# Refining a minibinder against a bacterial SH3b domain-containing protein

Target, a bacterial SH3b domain-containing protein: MAQKQVPIYVSPQGKRAVGQLKKGKKVTVIAVLNNQFFIKGLALHGQVKGWVTQLALEKLDKTFSDNLRVLSKRKKIVDDLIKNQQIALGMNTSEVIASMGKPNKKNSKLDREGRSDVYEYSTFERVAQYRLRRDGLGNLFKQKYYVKMETGKLSVKFNNNIVESIEETEGNPLGGQNVKIVPIPIELF

Starting binder, an 88-residue, three-helix design: SELTKEELEFFVEFVKKNLSPEEAKKYIEVVANYKEFREYVEETESDPKYGLSEEERKANREALDLSMTLVQLMQAAAKAIARKRANQ

Backbone model:
């Protein structure tokens, strides 16, 4: 509910009002960005939609308000995970790509229970190998060549674009840097 | 990444099948608000009368991404609730 007459903008960074929200008009908050609210007015004489920059809402729907707070807190946590090239349960596909980059393999499936995806990330090192060869005179010598050897594998499984599980293969030391699993409880909702 | 219309329709069917009508309504309203906000963002970007700057368009898209994240989290929560009930 609006406590006073406030301007309504087309975007969160707009400088010109495209309308006004009258005192006492009931509103529904639909979206949020940086302490600004996208609202929809409920009125007998028409609807008004837009961003309000300083809306002192006296009473928000508690469930929706709590979800917006969780979303804002989640964004901070995810931004930190991306900065450190980490992933956690509850991230979406674009957040994982922002953190870890493009996967080495991906697999997608759509069925009656929804969409599932698997992203695989692999690390490799080059390992010297030797084989015995004969020269043109029949003499044996060792020929050096390199093979790629998989040193680590991370599987990220998504259910409806949300990370549901993370599986890391142990067996080779990774290069020591920054692939961690940090779960975010989905039950925050 | 953006949810497709088919993915959203699968979610609506899922909650109607697995949750009570009152619970399902809450989740459906989240989807409905997202769709309405997405349509607003698309309209304001495409109609020259709004004259949005690139910065204004970017801000609206960032807000839309946050709203998509809320939809995805609510989908995950609904599935978690349904799994608990199937195991009882």

The binder's second and third helices cover a mixed site. On one side are target V10 to Q13, I30, A31, L33, F38 and W51, edged by target K40 and K49. On the other are the target's helical N67, L71, R74 and K75, along with its I162 and F189.

All structures and outcomes here are computed predictions, and real binding may differ. Each step modifies the running best, initially the starting design. Substitutions are always in the binder, and target residues are labelled as such.

## Step 1

Relative to the running best, E7Y, E36Q, E56W and N60A make a much poorer predicted binder. The variant has no reliable pose. In helix 3, E56 and N60 had hydrogen-bonded to target S11 and W51, respectively. A bulky tryptophan and a tiny alanine are unlikely to reproduce those bonds, though no single substitution can be blamed.

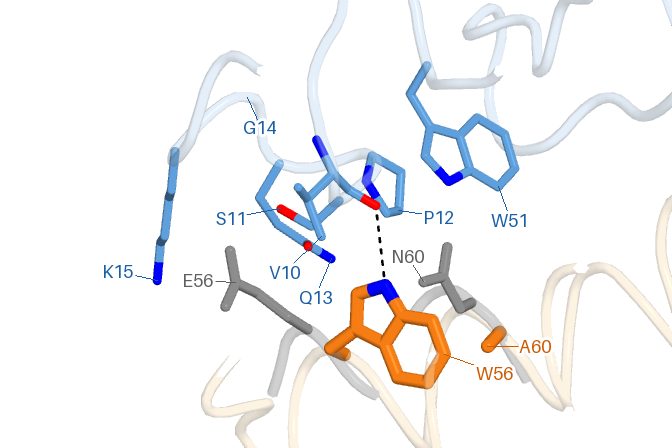
E56W and N60A near target S11 and W51, with old side chains gray, new ones orange and target residues blue. The close-ups each come from a single predicted structure, whose polar contacts are dashed; some don't hold up in repeat predictions, and the text doesn't count them.

## Step 2

For E62R, A63K and L70F, the prediction is greatly weakened binding. No dependable pose emerges. E62 and A63 rested on target L33, and A63 also on target W51. Long, positive side chains plausibly fit badly against this nonpolar patch.

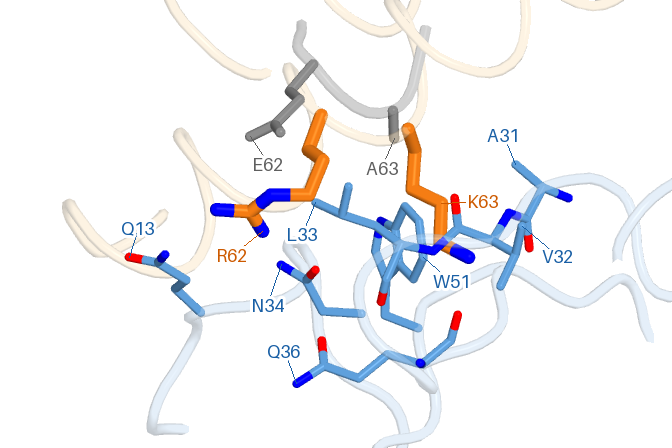
A63K and E62R, laid onto the earlier pose, near target L33 and W51.

## Step 3

The E7L, A59V, A63L, Q72M variant's predicted affinity falls sharply. Its placement is uncertain. A59 sat against target P12 and Q13, and Q72 against target I162. Leucine at 63 brings no charge, so crowding at the two former alanines is one possible explanation.

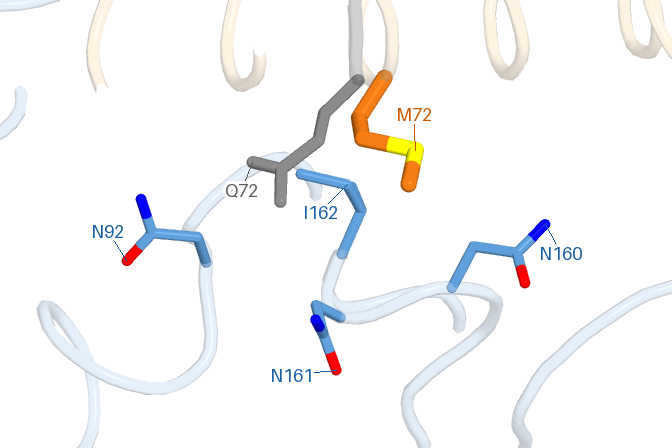
Q72M near target N92, N161 and I162.

## Step 4

As a result of E7I, N33D, Q72R and L73F, modelled affinity drops steeply. No convincing complex forms. N33 touched target I30, while L73 lay against target R74 and F189. New charges beside nonpolar residues, or the rigid ring at 73, could be responsible.

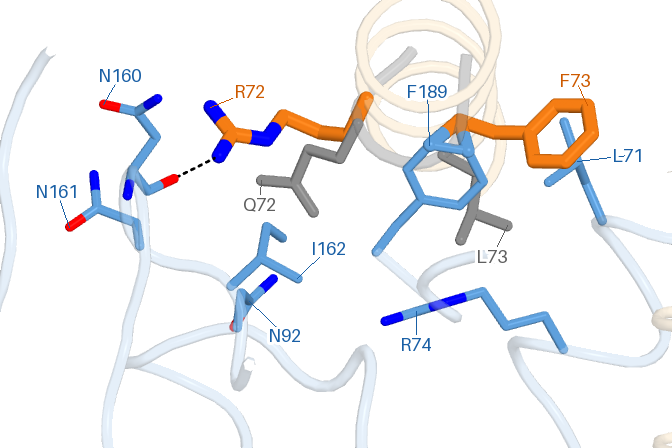
L73F and Q72R near target R74, I162 and F189.

## Step 5

Once Y50E, L52Q, A59L and T69R are in the sequence, affinity is expected to be far lower. The pose is unresolved. The loop residues Y50 and L52 had covered target V10, a job that polar replacements probably do poorly. T69R also puts a positive charge where threonine met target L71 and R74.

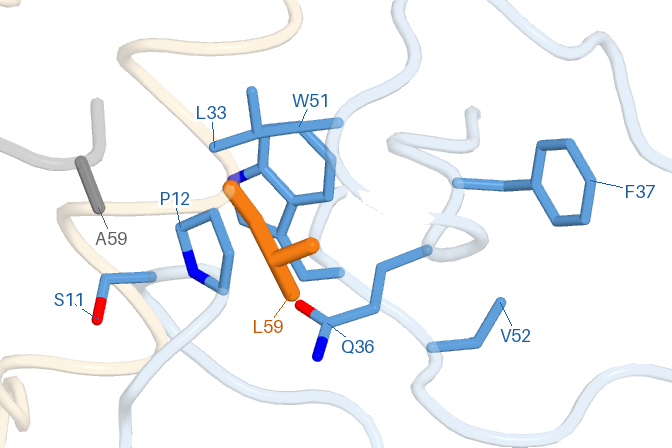
A59L, laid onto the earlier pose, near target P12, L33 and W51.

## Step 6

K84L makes a poorer predicted binder than the running best. Near the end of helix 3, neither lysine nor leucine touches the target consistently, and E56 even gains contact with target Q13. The contacts do not explain the decline.

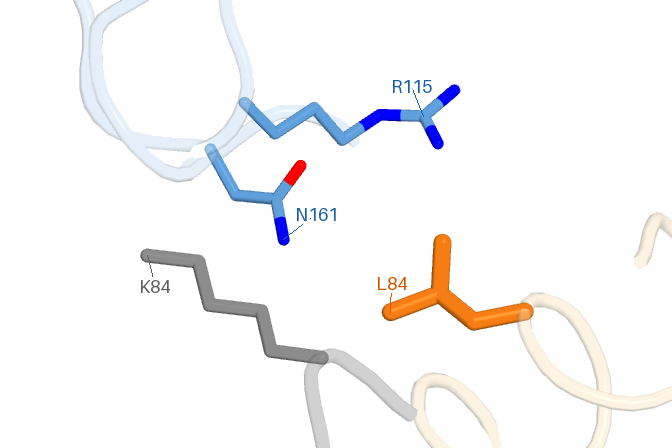
K84L, with the old binder laid onto the new pose, near target R115 and N161.

## Step 7

With E6Q, F37R, E55R and S67P, computed binding is severely weakened. The binder finds no trustworthy position. F37 in helix 2 had nestled among target I30, A31, F38 and W51, an unwelcoming setting for arginine's charge. Proline may also disrupt helix 3.

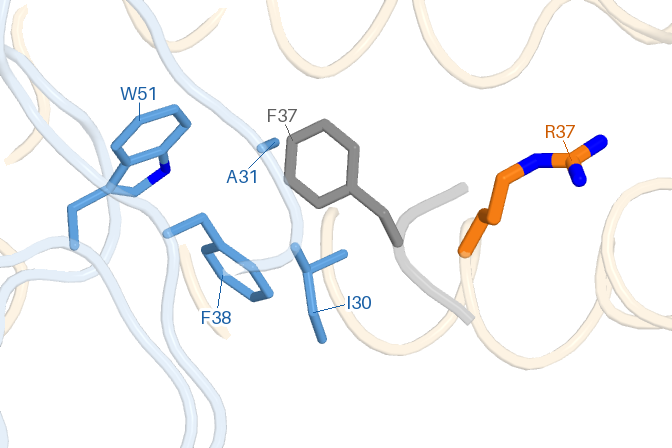
F37R, laid onto the earlier pose, near target I30, A31, F38 and W51.

## Step 8

The Y40M, L70T, M74F variant's predicted affinity decreases greatly. Its new contacts cannot be read reliably. Y40 had leaned on target F38 and hydrogen-bonded to the backbone of target V10, a bond that methionine is ill equipped to keep. The other substitutions reshape contacts with target N67 and F189, so the cause stays open.

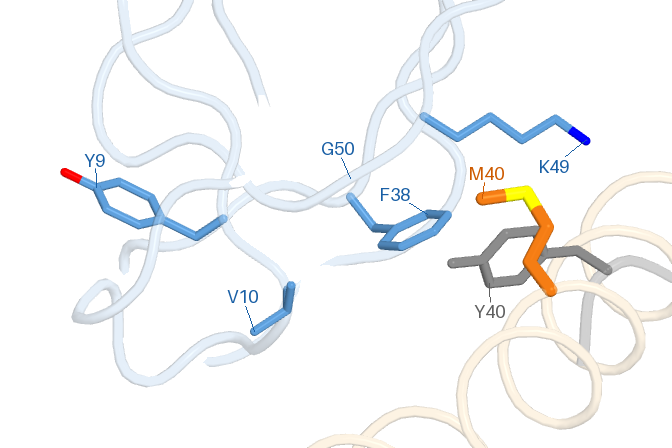
Y40M near target V10, F38 and K49.

## Step 9

As a result of E7Q, predicted affinity increases. This helix 1 position only grazes target R115, both before and after losing its charge. Elsewhere, E36, E56 and L70 pick up target I30, Q13 and L71, respectively, while F37 leaves target I30, and T44 and Y50 leave target V10. These mixed shifts offer no clear reason for the gain. E7Q enters the running best.

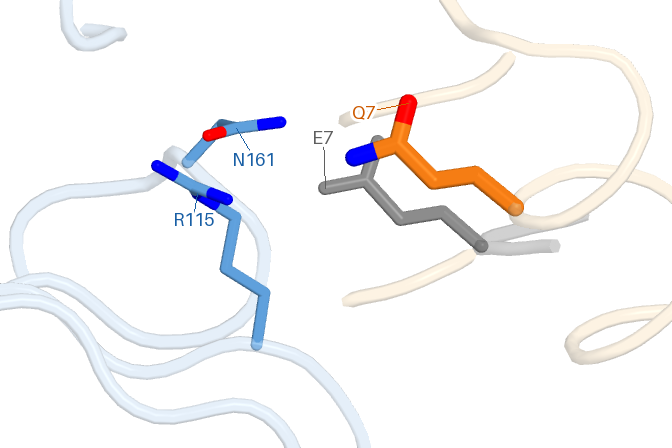
E7Q near target R115 and N161.

## Step 10

Once Y50S is present, affinity is expected to be much lower. The backbone of Y50 had hydrogen-bonded to target R16, which serine merely brushes. The whole binder shifts, and several contacts go, including L70 with target N67. Since serine has the same backbone atoms, the ring probably helps hold this loop in position.

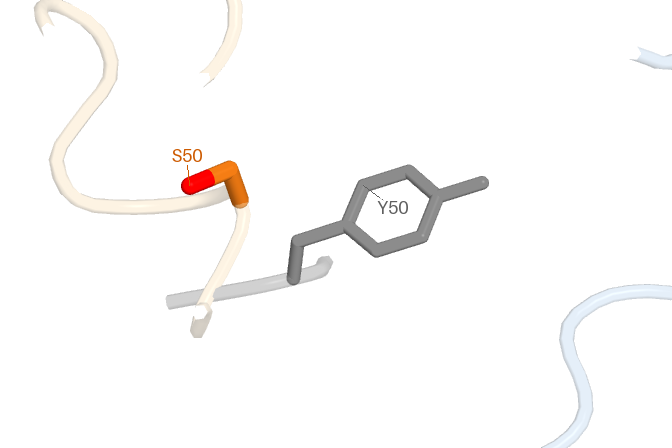
Y50S, with the old binder laid onto the new pose and no target residue close enough to draw.

## Step 11

Relative to the running best, E36F, L70Y and A76V make a better predicted binder. F36 gives up glutamate's salt bridges to target K40 and K49, but still lies against both and adds target F38. Lysines have long hydrocarbon stems, which can suit an aromatic ring.

Y70 keeps leucine's contacts with target N67, L71 and F189, reaches target F64 and hydrogen-bonds to target N67. V76, like alanine, rests on target I162. Broader nonpolar contact may explain the gain, though the credit cannot be divided. All three are carried forward.

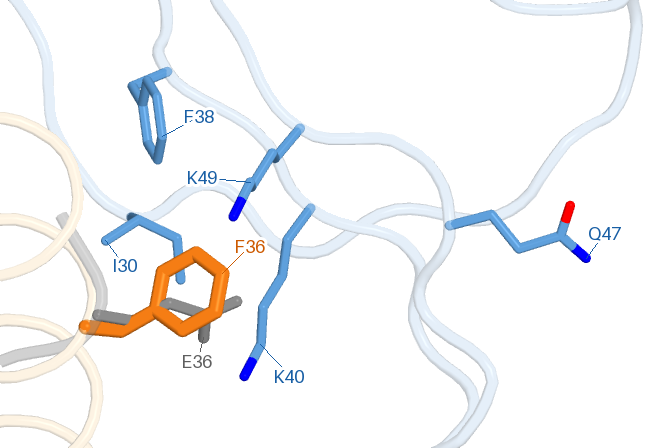
E36F near target F38, K40 and K49.

## Step 12

The prediction for E6Y, F36Y, A63E and L73F is far weaker binding. No credible pose remains. A63E places a charge where a methyl group met target W51, and L73F enlarges the residue against target I162 and F189. Both positions were also changed in earlier sets that fared badly, but neither is isolated.

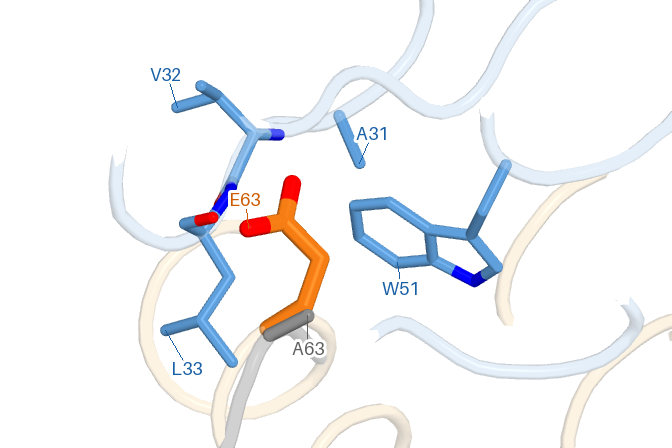
A63E, laid onto the earlier pose, near target L33 and W51.

## Step 13

The G51Q variant's predicted affinity is about the same. Glycine only skimmed target R16, whereas Q51 hydrogen-bonds to it through its own backbone. R83 gains a salt bridge to target E113, and F10 trades target D111 and R112 for target G114. Extra polar bonds need not yield a net gain, and the running best stays.

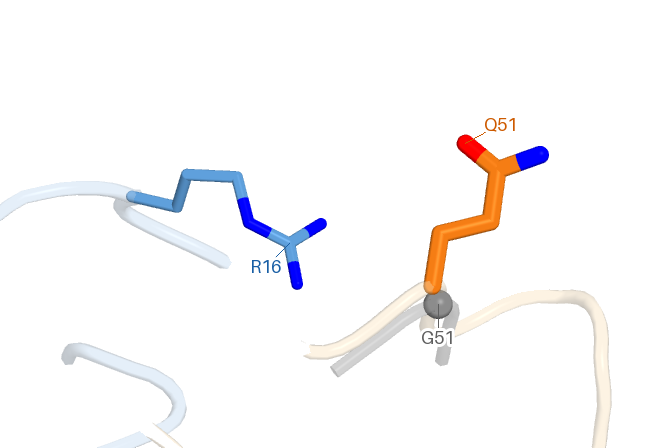
G51Q near target R16.

## Step 14

With F37L, Y40W, V76G and R83Q, modelled affinity roughly holds. L37 retains only target F38 among phenylalanine's partners, G76 loses target I162, and Q83 has no regular partner. W40 keeps tyrosine's contacts, including the bond to the backbone of target V10, and adds target G50. The losses are either tolerable or offset, and the set is not adopted.

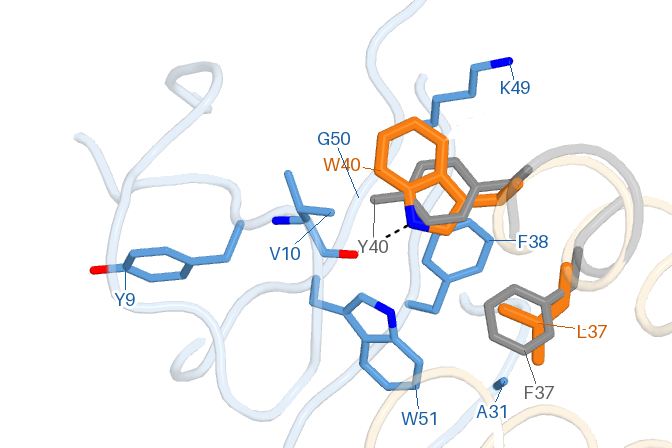
Y40W and F37L near target V10, F38 and W51.

## Step 15

Once Y40W is introduced alone, predicted affinity is essentially unchanged. Tryptophan still covers target V10, F38 and K49 and now reaches target W51, but the hydrogen bond to target V10 disappears. That bond therefore seems dispensable when a large ring fills the space. The running best keeps tyrosine.

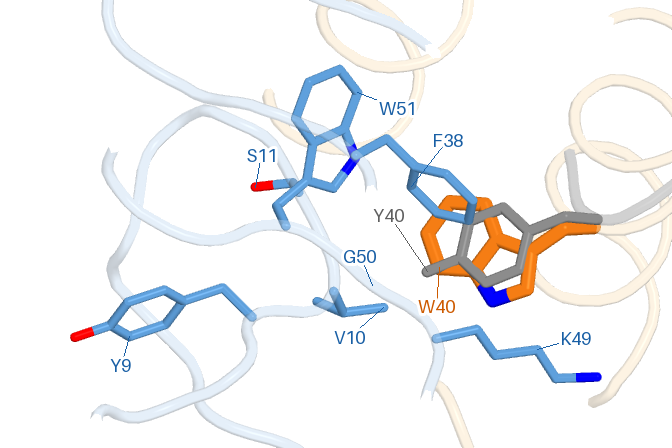
Y40W near target V10, F38, K49 and W51.

## Step 16

S67W makes a much poorer predicted binder than the running best. Serine in helix 3 scarcely reached target I30 and A31. Tryptophan presses on both and on target F64, and hydrogen-bonds to the backbone of target I30. However, F37 loses target I30, and Y70 loses its bond to target N67. The ring probably makes its contacts at its neighbours' expense.

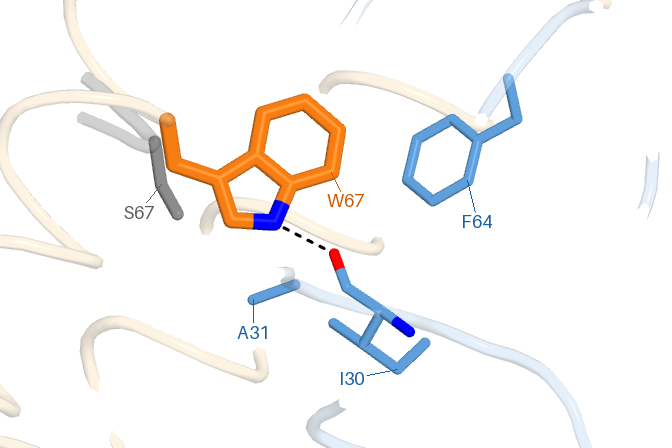
S67W near target I30, A31 and F64.

## Step 17

For A63K, Q72S and L73F, computed binding is greatly weakened. The arrangement of the complex is uncertain. Q72 had hydrogen-bonded to target N92 and touched target N161 and I162, which serine may be too short to do. Lysine beside target W51 and phenylalanine beside target F189 are again suspects.

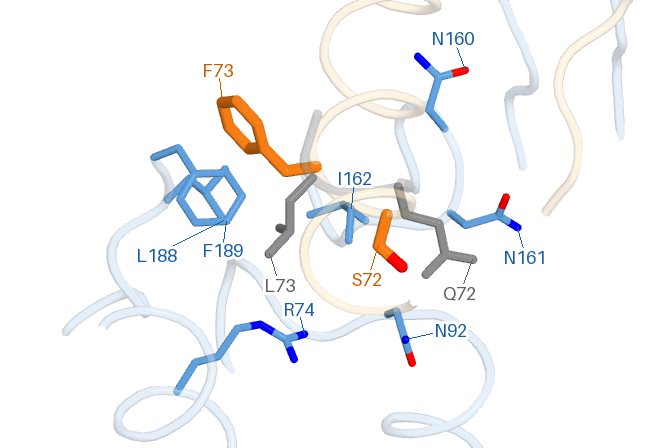
L73F and Q72S, laid onto the earlier pose, near target N92, I162 and F189.

## Step 18

The E2D, K16R, R38E, K79R variant's predicted affinity increases. E2 had no lasting contact, but the shorter D2 hydrogen-bonds to target T93 and the backbone of target S94, and through its own backbone to target N161. R79 exchanges lysine's bond to target N159 for one to the backbone of target E113. Positions 16 and 38 have no consistent target contact before or after. Anchoring the N-terminus is a plausible benefit, although it is not tested alone. All four are kept.

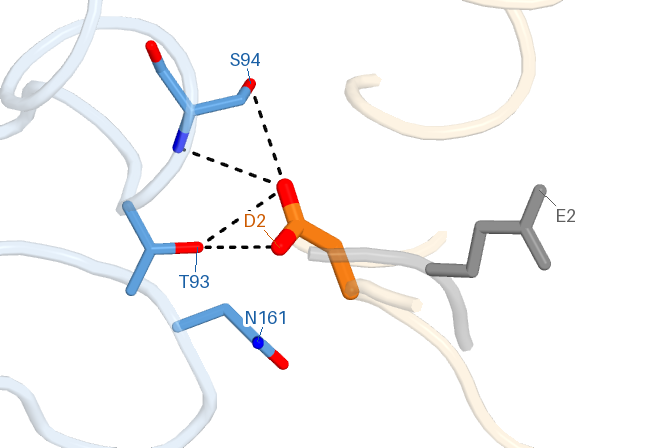
E2D near target T93, S94 and N161.

## The final design

The best design overall comes from step 18: SDLTKEQLEFFVEFVRKNLSPEEAKKYIEVVANYKFFEEYVEETESDPKYGLSEEERKANREALDLSMTYVQLMQVAARAIARKRANQ

It carries E2D, E7Q, K16R, E36F, R38E, L70Y, A76V and K79R. Its interface is confidently modelled, and it is predicted to bind far better than the start.

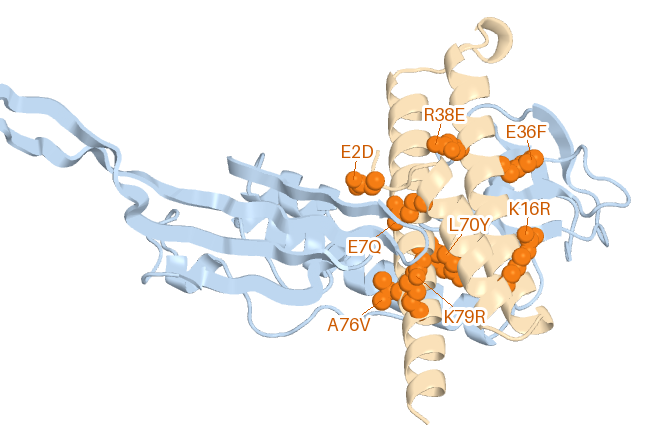
The final complex, with the target pale blue, the binder pale orange and side chains that differ from the start as orange spheres.

## What this target wants from a binder

The predictions favor aromatic side chains at binder positions 36, 37 and 40, covering target F38 and its surroundings. Position 40 accepts tyrosine or tryptophan, and leucine at 37 is tolerated in one combination. They also favor Y70 against target F64, L71 and F189, with L73, M74 and V76 continuing the nonpolar surface over target F189 and I162. The loop does much better with Y50 than with serine.

Polar residues complete the favored interface: D2 by target T93 and S94, Q7 by target N161, N60 by target V10 and W51, Q72 by target N92, and R79 by target E113.

The predictions argue against tryptophan at 67 and leucine at 84, each tested alone. Evidence from combined substitutions, which is less certain, favors keeping alanine at 59 and 63, and avoiding phenylalanine at 73, arginine at 37 and proline within helix 3.